# Recognition of a FAS1 domain by an antibody Fv

The starting design was an antibody Fv set against the FAS1 domain of fasciclin-like arabinogalactan protein 4 from Arabidopsis thaliana.

Target: INVTAVLSSFPNLSSFSNLLVSSGIAAELSGRNSLTLLAVPNSQFSSASLDLTRRLPPSALADLLRFHVLLQFLSDSDLRRIPPSGSAVTTLYEASGRTFFGSGSVNVTRDPASGSVTIGSPATKNVTVLKLLETKPPNITVLTVDSLI

Starting design: VH: DVQLQESGPSLVKPSQTLSLTCSVTGDSIEYDGWSWIRKFPGNRLEYMGYVSSDDSTRYNPSLKSRISITRDTSKNQYYLDLNSVTTEDTATYYCANHLLSYWGQGTLVTVSA VL: DIVLTQSPATLSVTPGNSVSLSCRASQSVSNNLHWYQQKSHESPRLLIKYASTLQSGIPSRFSGSGSGTDFTLSINSVETEDFGMYFCQQGLKFPATFGGGTKLEIK

The predicted pose of the binder on its target:
């Protein structure tokens, strides 16, 4: 999957797209056929988040971005079918072997009252899904989120 | 799409080193972690260890310092070396990805004098 | 190491009936418990990941439940291709460990 080509249709994701390229994650994803990106819109990058991305060692930045890549295509209907306890989803970080398995997964939860979707783990803060973006081809989903995980 | 295939000797003598190769097709091994698992007679499965995308390794303490897992990304292969084997190392050996969602078909290795 | 105890060791069932297989952990594994099927002369096949998430391509008659120390794999309306060995596996604490298995056989 060429994630920079996919994200080029969404100029408000340019900072996130640039991070994927500079970290080497965009090249890493070219061999994947199915995934969900958790993209942070330019308007959701706080000054603290931008500072963090500049200060992190390259390997730590890459690992942070690997947390934003879910190794499962999640459709709108998949998000609506999330059970109340949530659904565990494997990330690119978990698959890399850079951590013991289970430590790099995230839990996707859906509030039954509001329909709001949150994504997080015990080791990270939760982020809220803002929007599901339709992409072509249908083997990738882009979910915008309100902050870096 | 992704396929894993174990290869190596089916018979190894005690005190020798058991060496196996896992050949991966359909995707590059460069960015993922890769594991070895074995199944003893009697259906007991043992997780042996893995090599990560940065070449770091983690091994089951039960194998102490006898085990080595390495990879060669240019050949798209990764390897198991198990030193100083005994008859208790007789098992079917499987390669698998770190997530244990893709497995090879397994290869039986018998350790016998 | 975390010990996983599966029961029963053997389960005889007539096709069309439903069954449940138990896996108990010696200490909490949270939801980091996975289920595999292994038929004769085949490699293990992942069925359920993270206690309850069905792996892509696995029939919906398979389901998983539980958390902490007690886990269940359920098969609704067992089919003839379902006979074989079933293993649970925990991944919370290294090294990963597997249960001793449950053999599902025709009654």
């Amino acid at each position: 999957i060429n994630v920079t080509a996919v994200l080029s249709s969404f100029p408000n994701l340019s900072s996130f797209s640039n991070l994927l390229v500079s970290s080497g994650i965009a090249a890493e994803l070219s061999g994947r056929n199915s995934l969900t990106l958790l993209a942070v819109p330019n308007s959701q990058f706080s000054s603290a988040s931008l500072d963090l991305t500049r200060r992190l060692p390259p390997s730590a930045l890459a690992d942070l971005l690997r947390f934003h890549v879910l190794l499962q295509f999640l459709s709108d209907s998949d998000l609506r079918r999330i059970p109340p306890s949530g659904s565990a989803v494997t990330t690119l970080y978990e698959a890399s072997g850079r951590t013991f398995f289970g430590s790099g997964s995230v839990n996707v939860t859906r509030d039954p009252a509001s329909g709001s979707v949150t994504i997080g783990s015990p080791a990270t803060k939760n982020v809220t899904v803002l929007k599901l973006l339709e992409t072509k081809p249908p083997n990738i989903t882009v979910l915008t989120v309100d902050s870096l995980i | 799409d992704v396929q894993l295939q174990e290869s190596g000797p089916s018979l190894v003598k005690p005190s020798q080193t058991l060496s196996l190769t896992c050949s991966v097709t359909g995707d590059s091994i460069e960015y993922d972690g890769w594991s070895w698992i074995r199944k003893f007679p009697g259906n007991r499965l043992e997780y042996m260890g893995y090599v990560s995308s940065d070449d770091s390794t983690r091994y089951n303490p039960s194998l102490k310092s006898r085990i080595s897992i390495t990879r060669d990304t240019s050949k798209n292969q990764y390897y198991l070396d198990l030193n100083s084997v005994t008859t208790e190392d007789t098992a079917t050996y499987y390669c698998a990805n770190h997530l244990l969602s893709y497995w090879g078909q397994g290869t039986l290795v018998t350790v016998s004098a | 190491d975390i010990v996983l105890t599966q029961s029963p060791a053997t389960l005889s069932v007539t096709p069309g009936n439903s069954v449940s297989l138990s896996c108990r952990a010696s200490q909490s594994v949270s939801n980091n418990l996975h289920w595999y099927q292994q038929k004769s002369h085949e490699s293990p096949r992942l069925l359920i990941k993270y206690a309850s998430t069905l792996q892509s391509g696995i029939p919906s008659r398979f389901s998983g439940s539980g958390s902490g120390t007690d886990f269940t794999l359920s098969i609704n309306s067992v089919e003839t291709e379902d006979f074989g060995m079933y293993f649970c596996q925990q991944g919370l604490k290294f090294p990963a460990t597997f249960g001793g298995g449950t053999k599902l056989e025709i009654k």

All structures and binding changes described here came from computation, not laboratory measurement. Numbering is sequential along each chain; H: and L: mark the binder's heavy and light chains, and unprefixed residues are the target's.

The Fv sat over the target's Glu94–Gly102 stretch. H:Gly33 made backbone hydrogen bonds with Ala95 and Ser96, and H:Ser53 with Ser96, while H:Asp32 and H:Asp54 formed salt bridges with Arg32 and Arg98. H:His98 and H:Leu99 packed alongside, and L:Tyr50 hydrogen-bonded to Glu94. Each step mutated the reference, meaning the best design so far.

1. Applied to the starting design, H:p.Tyr31Phe with H:p.Ser53Val was predicted to be neutral for binding, and the reference stood. In CDR-H1, H:Phe31 packed on Glu28 as tyrosine had. In CDR-H2, H:Val53 kept the backbone bond to Ser96 and traded a side-chain hydrogen bond for packing on Ser96 and Arg98. Neither hydroxyl appeared essential.

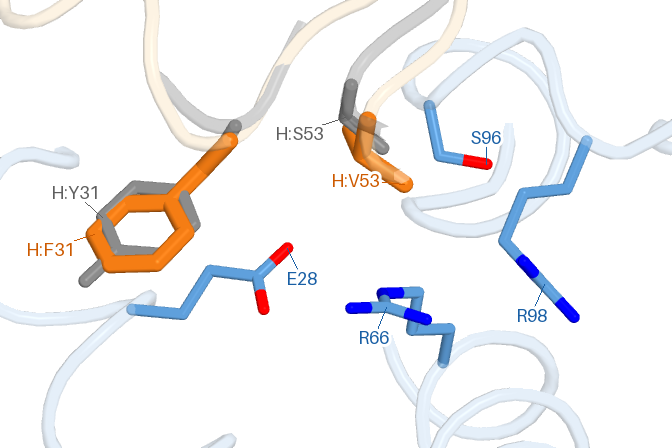
H:p.Ser53Val and H:p.Tyr31Phe with Glu28, Arg66, Ser96 and Arg98; in close-ups, old side chains are gray, new ones orange and target residues blue. Only one of the repeated predictions is pictured each time, with dashes for its possible hydrogen bonds; the text goes by what most predictions agree on, which may be fewer bonds.

2. Predicted binding after H:p.Ser52Asn and L:p.Gly91Ser was far worse than that of the reference, and no reliable pose emerged. H:Ser52 had packed against Gly97, while L:Gly91 in CDR-L3 had grazed Phe100 and Phe101. Both replacements were larger, so crowding at either site was plausible.

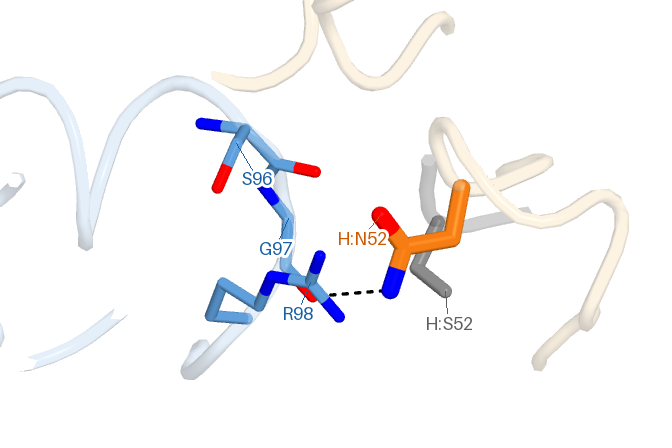
H:p.Ser52Asn with Ser96, Gly97 and Arg98.

3. The CDR-H2 pair H:p.Ser53Ala and H:p.Arg58Lys was binding-neutral in the model and was not retained. H:Ala53 packed on Ser96 and preserved the backbone bond, again suggesting that the main chain mattered more than the hydroxyl. H:Lys58 gave up arginine's marginal contact with Phe100, and the H:Asp54–Arg98 salt bridge disappeared at no evident net cost.

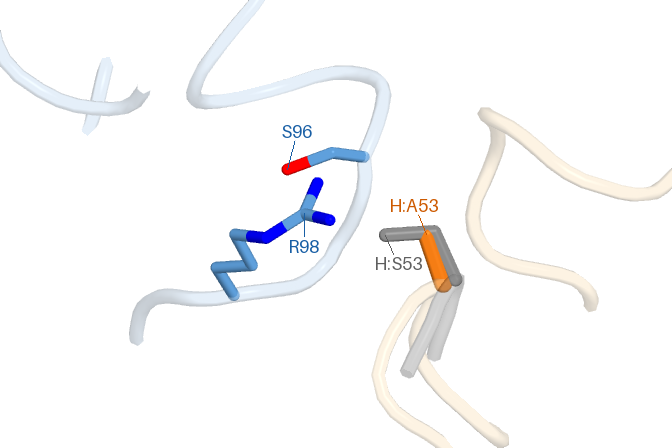
H:p.Ser53Ala with Ser96 and Arg98.

4. Under H:p.Tyr31Leu, H:p.Tyr50His and L:p.Lys93Arg, expected binding was much worse. The Fv could no longer be placed with confidence. The tyrosines had rested on Glu28 and Gly97, whereas L:Lys93 had only brushed Phe100. Losing either broad ring may have hurt, but the effects were inseparable.

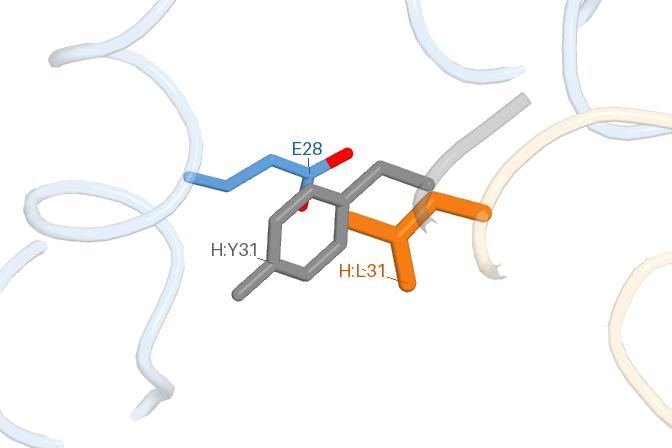
H:p.Tyr31Leu with Glu28.

5. The combination of H:p.Tyr31Asp, H:p.Ser53Asn and H:p.Leu99Phe was predicted to be strongly detrimental, leaving the pose uncertain. Aspartate would have brought like charge toward Glu28, and asparagine extra bulk beside Ser96. In CDR-H3, phenylalanine may have overfilled the space that leucine occupied against Thr90, Glu94 and Ala95.

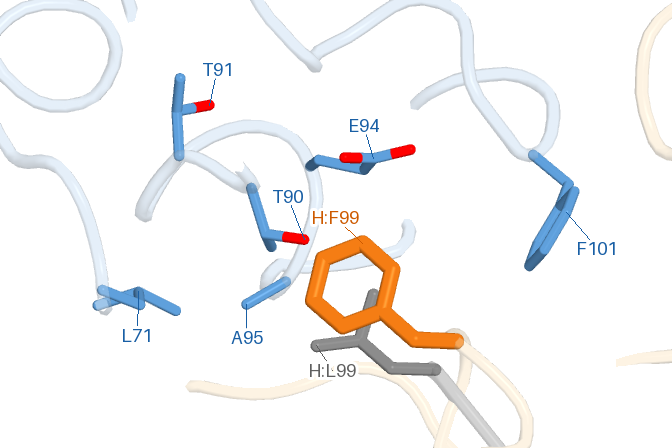
H:p.Leu99Phe with Leu71, Thr90, Thr91, Glu94, Ala95 and Phe101.

6. Modelled binding after H:p.Gly33Leu, H:p.Ser53Ala and H:p.Leu99Ile fell far below that of the reference, with no dependable pose. H:Ala53 had been tolerated in step 3, and isoleucine preserved leucine's size and hydrophobicity. Suspicion therefore fell on H:Leu33, whose side chain could have obstructed glycine's close backbone pairing with Ala95 and Ser96.

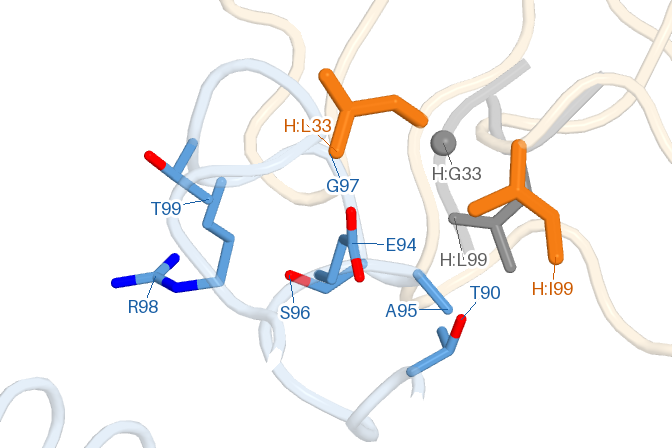
H:p.Leu99Ile and H:p.Gly33Leu, overlaid on the earlier design's pose, with Thr90 and Glu94 through Thr99.

7. Together, H:p.Ser52Pro and H:p.Leu99Ile were a predicted gain for binding and formed the new reference. Proline kept serine's packing on Gly97, perhaps while stiffening the loop. Isoleucine retained Thr90 and Glu94 but exchanged Ala95 for Phe101. Elsewhere, H:Asp32 picked up Ala95, and H:Tyr50 and L:Thr53 gained hydrogen bonds to the backbones of Gly97 and Ala88, respectively. The fit seemed to have improved broadly, though neither mutation could be credited alone.

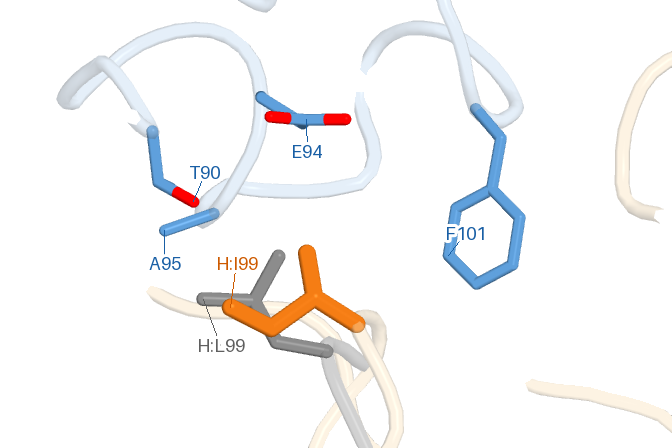
H:p.Leu99Ile with Thr90, Glu94, Ala95 and Phe101.

8. With L:p.Asn32Arg, L:p.Thr53Leu and L:p.Ala96Arg, computed binding was worse, and the reference stayed. The arginines replaced marginal contacts: L:Arg32 hydrogen-bonded to the Gly102 backbone and L:Arg96 packed on Phe101. L:Leu53, lacking a hydroxyl, gave up the Ala88 bond and lay against Gln72. The heavy chain gained some packing, but the H:Asp32–Ala95 and H:Ile99–Glu94 contacts vanished, as did a bond from L:Tyr50 to Gly102. These losses apparently outweighed the additions.

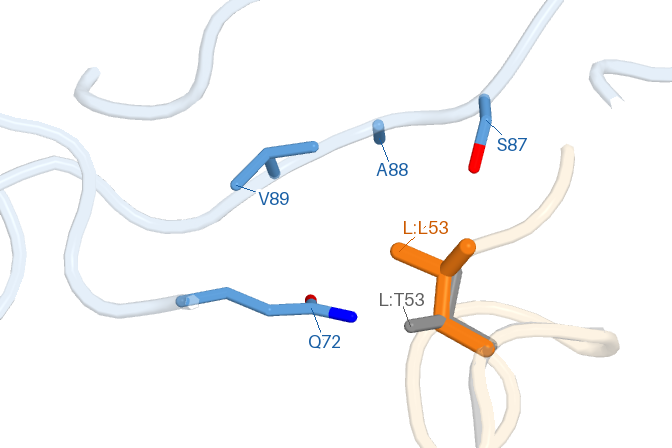
L:p.Thr53Leu, with the old binder overlaid on the new pose, alongside Gln72, Ser87, Ala88 and Val89.

9. Applied to the reference, H:p.Pro52Glu with L:p.Asn32Met was predicted to be severely detrimental, and no trustworthy complex formed. Glutamate put a long, charged side chain where compact proline had met Gly97. This seemed the likelier difficulty, since L:Asn32 had only skimmed Phe101 and Gly102, but methionine was not cleared.

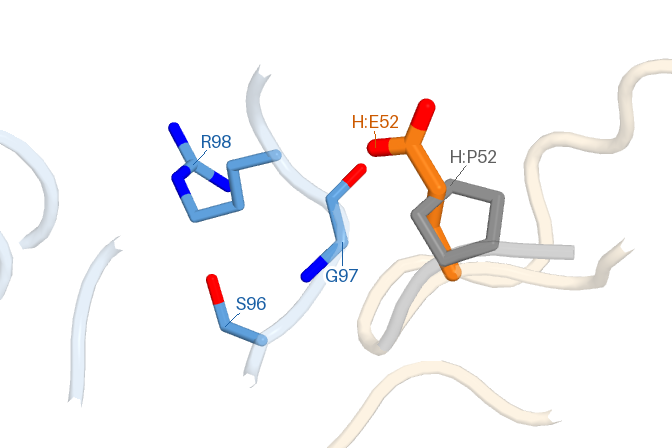
H:p.Pro52Glu with Ser96, Gly97 and Arg98.

10. Expected binding after H:p.Asp32Glu, H:p.Ser53Tyr and H:p.Ile99Lys was far poorer than the reference's, and the pose was unresolved. Glutamate lengthened the partner of Arg32, tyrosine added a large ring beside Ser96, and lysine introduced charge where isoleucine had packed on Thr90, Glu94 and Phe101. Any of these could have spoiled the fit.

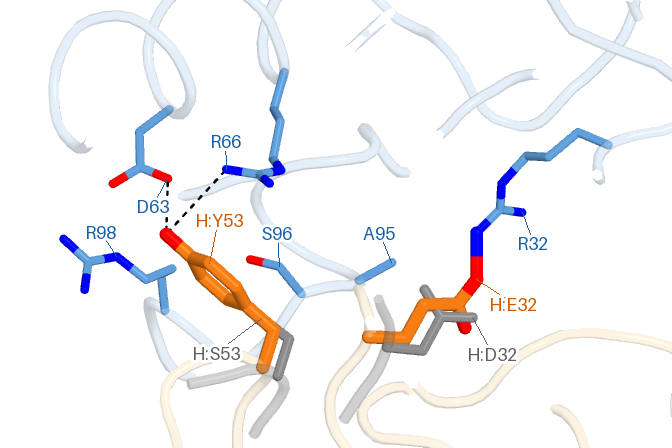
H:p.Ser53Tyr and H:p.Asp32Glu with Arg32, Asp63, Arg66, Ala95, Ser96 and Arg98.

11. The pair H:p.Tyr31Arg and L:p.Leu92His was a modelled loss for binding and was dropped. H:Arg31 still packed on Glu28 but formed no salt bridge, and it came close to Arg66, a possible source of repulsion. L:His92 lost leucine's faint contact with Phe100.

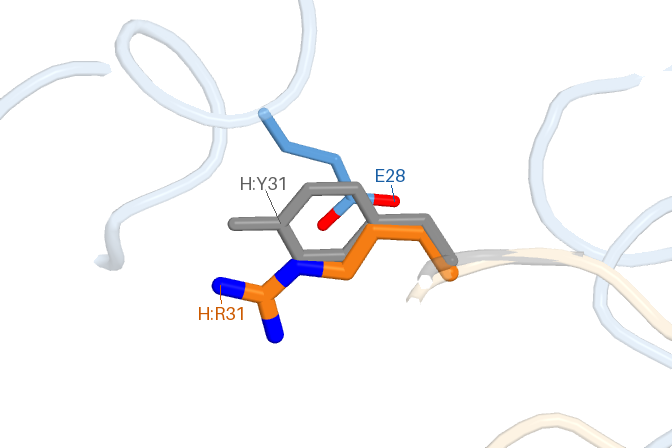
H:p.Tyr31Arg with Glu28.

12. Under H:p.Asp32Thr and H:p.Arg58Tyr, predicted binding was worse, so neither was kept. Threonine maintained the packing on Ala95 but could not form the salt bridge with Arg32. H:Tyr58 lost the slight Phe100 contact, as lysine had without apparent harm in step 3, which pointed to the missing salt bridge as the likelier cause.

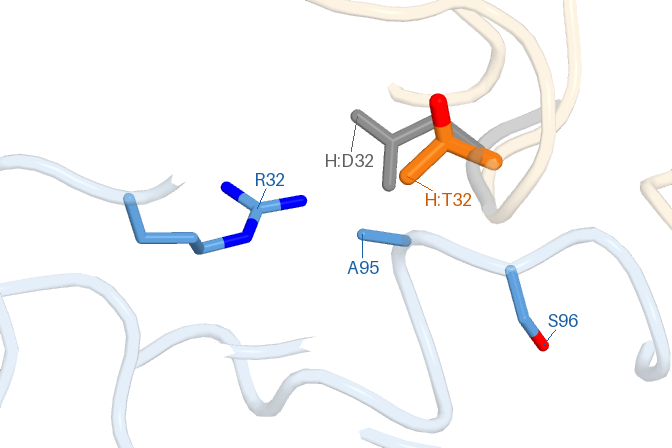
H:p.Asp32Thr with Arg32, Ala95 and Ser96.

13. Combining H:p.Asp27Ser, H:p.Gly33Ser and H:p.Pro52Glu was predicted to be highly detrimental and yielded no credible pose. H:Asp27 in CDR-H1 had been at the fringe, near Gly31 and Arg32. The other mutations enlarged residues lying against Ala95–Gly97, echoing steps 6 and 9, and were the stronger suspects.

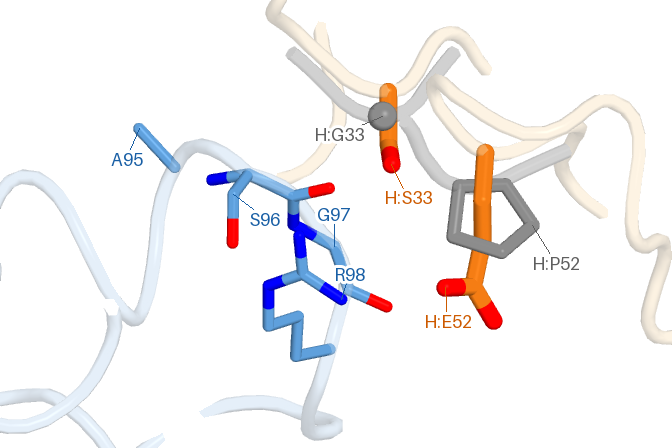
H:p.Gly33Ser and H:p.Pro52Glu with Ala95, Ser96, Gly97 and Arg98.

14. Computed binding after H:p.Gly33Tyr and H:p.Pro52Thr was much worse than that of the reference, again without a secure pose. Tyrosine probably blocked glycine's backbone approach to Ala95 and Ser96, although branched threonine might also have fitted poorly against Gly97.

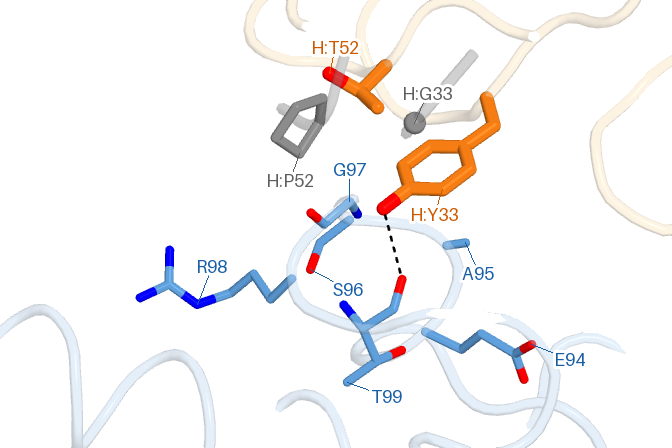
H:p.Gly33Tyr and H:p.Pro52Thr with Glu94 through Thr99.

15. The set H:p.Asp27Phe, H:p.Tyr31Phe and H:p.His98Ile was a predicted gain and became the reference. H:Phe27 turned a glancing contact into packing on Arg32, whose flat guanidinium group suits aromatic partners. H:Phe31 stayed on Glu28. H:Ile98 packed on Ala95, abandoning histidine's contacts with Gly97 and Phe100 and its bond to the Thr99 backbone. H:Tyr50 left Gly97 and, like L:Phe94, gained packing on Phe101, while L:Tyr50 lost its Gly102 bond. Nonpolar packing appeared to more than repay the lost hydrogen bonds, though each mutation's share remained unknown.

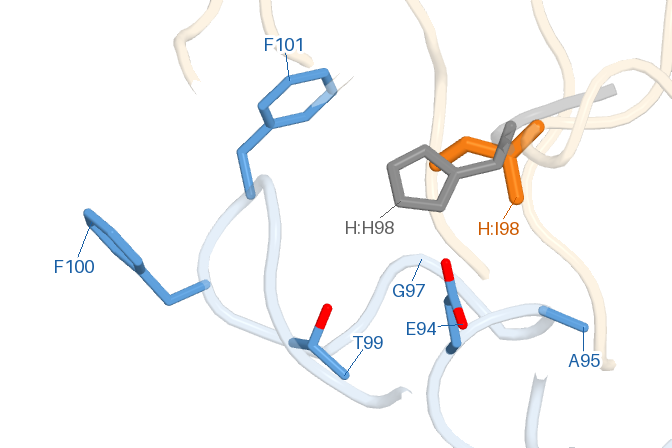
H:p.His98Ile with Glu94, Ala95, Gly97, Thr99, Phe100 and Phe101.

16. Under H:p.Phe31His and L:p.Lys49Arg, modelled binding was better, and both were carried forward. Histidine kept a ring against Glu28. In the framework, L:Lys49 had scarcely reached Leu71, Gln72 and Thr90, whereas arginine hydrogen-bonded to Thr90 and formed a salt bridge with Glu94. Its longer reach and multiple hydrogen-bond donors offered the clearest explanation, although it was not tested alone.

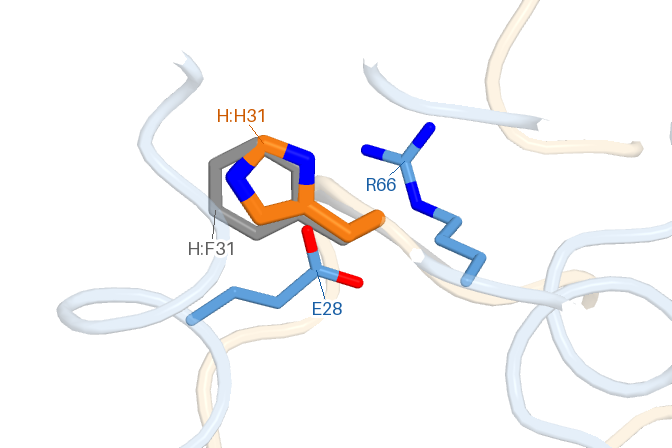
H:p.Phe31His with Glu28 and Arg66.

The best design overall came from step 16. It had a confidently modelled interface and was predicted to bind far better than the start, carrying H:p.Asp27Phe, H:p.Tyr31His, H:p.Ser52Pro, H:p.His98Ile, H:p.Leu99Ile and L:p.Lys49Arg.

Final design: VH: DVQLQESGPSLVKPSQTLSLTCSVTGFSIEHDGWSWIRKFPGNRLEYMGYVPSDDSTRYNPSLKSRISITRDTSKNQYYLDLNSVTTEDTATYYCANIILSYWGQGTLVTVSA VL: DIVLTQSPATLSVTPGNSVSLSCRASQSVSNNLHWYQQKSHESPRLLIRYASTLQSGIPSRFSGSGSGTDFTLSINSVETEDFGMYFCQQGLKFPATFGGGTKLEIK

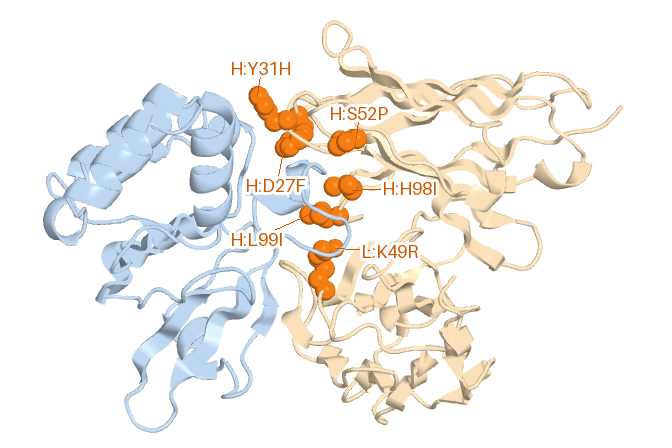
The whole final complex, with the target pale blue, the binder pale orange and side chains differing from the start as orange spheres.

The predictions favored a close backbone fit against Ala95–Gly97, with H:Gly33, compact H:Pro52 and a small residue at H:53. Around it they favored aliphatic H:Ile98 and H:Ile99 over Ala95 and Thr90, and aromatic H:Tyr50 and L:Phe94 on Phe101. Arg32 was best served by acidic H:Asp32 and aromatic H:Phe27, and Glu28 by a ring at H:31. The light chain supplied polar partners: L:Arg49 and L:Tyr50 for Glu94, and L:Thr53 for the Ala88 backbone.

Because mutations came in groups, the warnings were inferences. The predictions argued against any side chain at H:33, larger polar residues at H:52, charge at H:31, a ring or charge at H:99, and removal of the acid facing Arg32.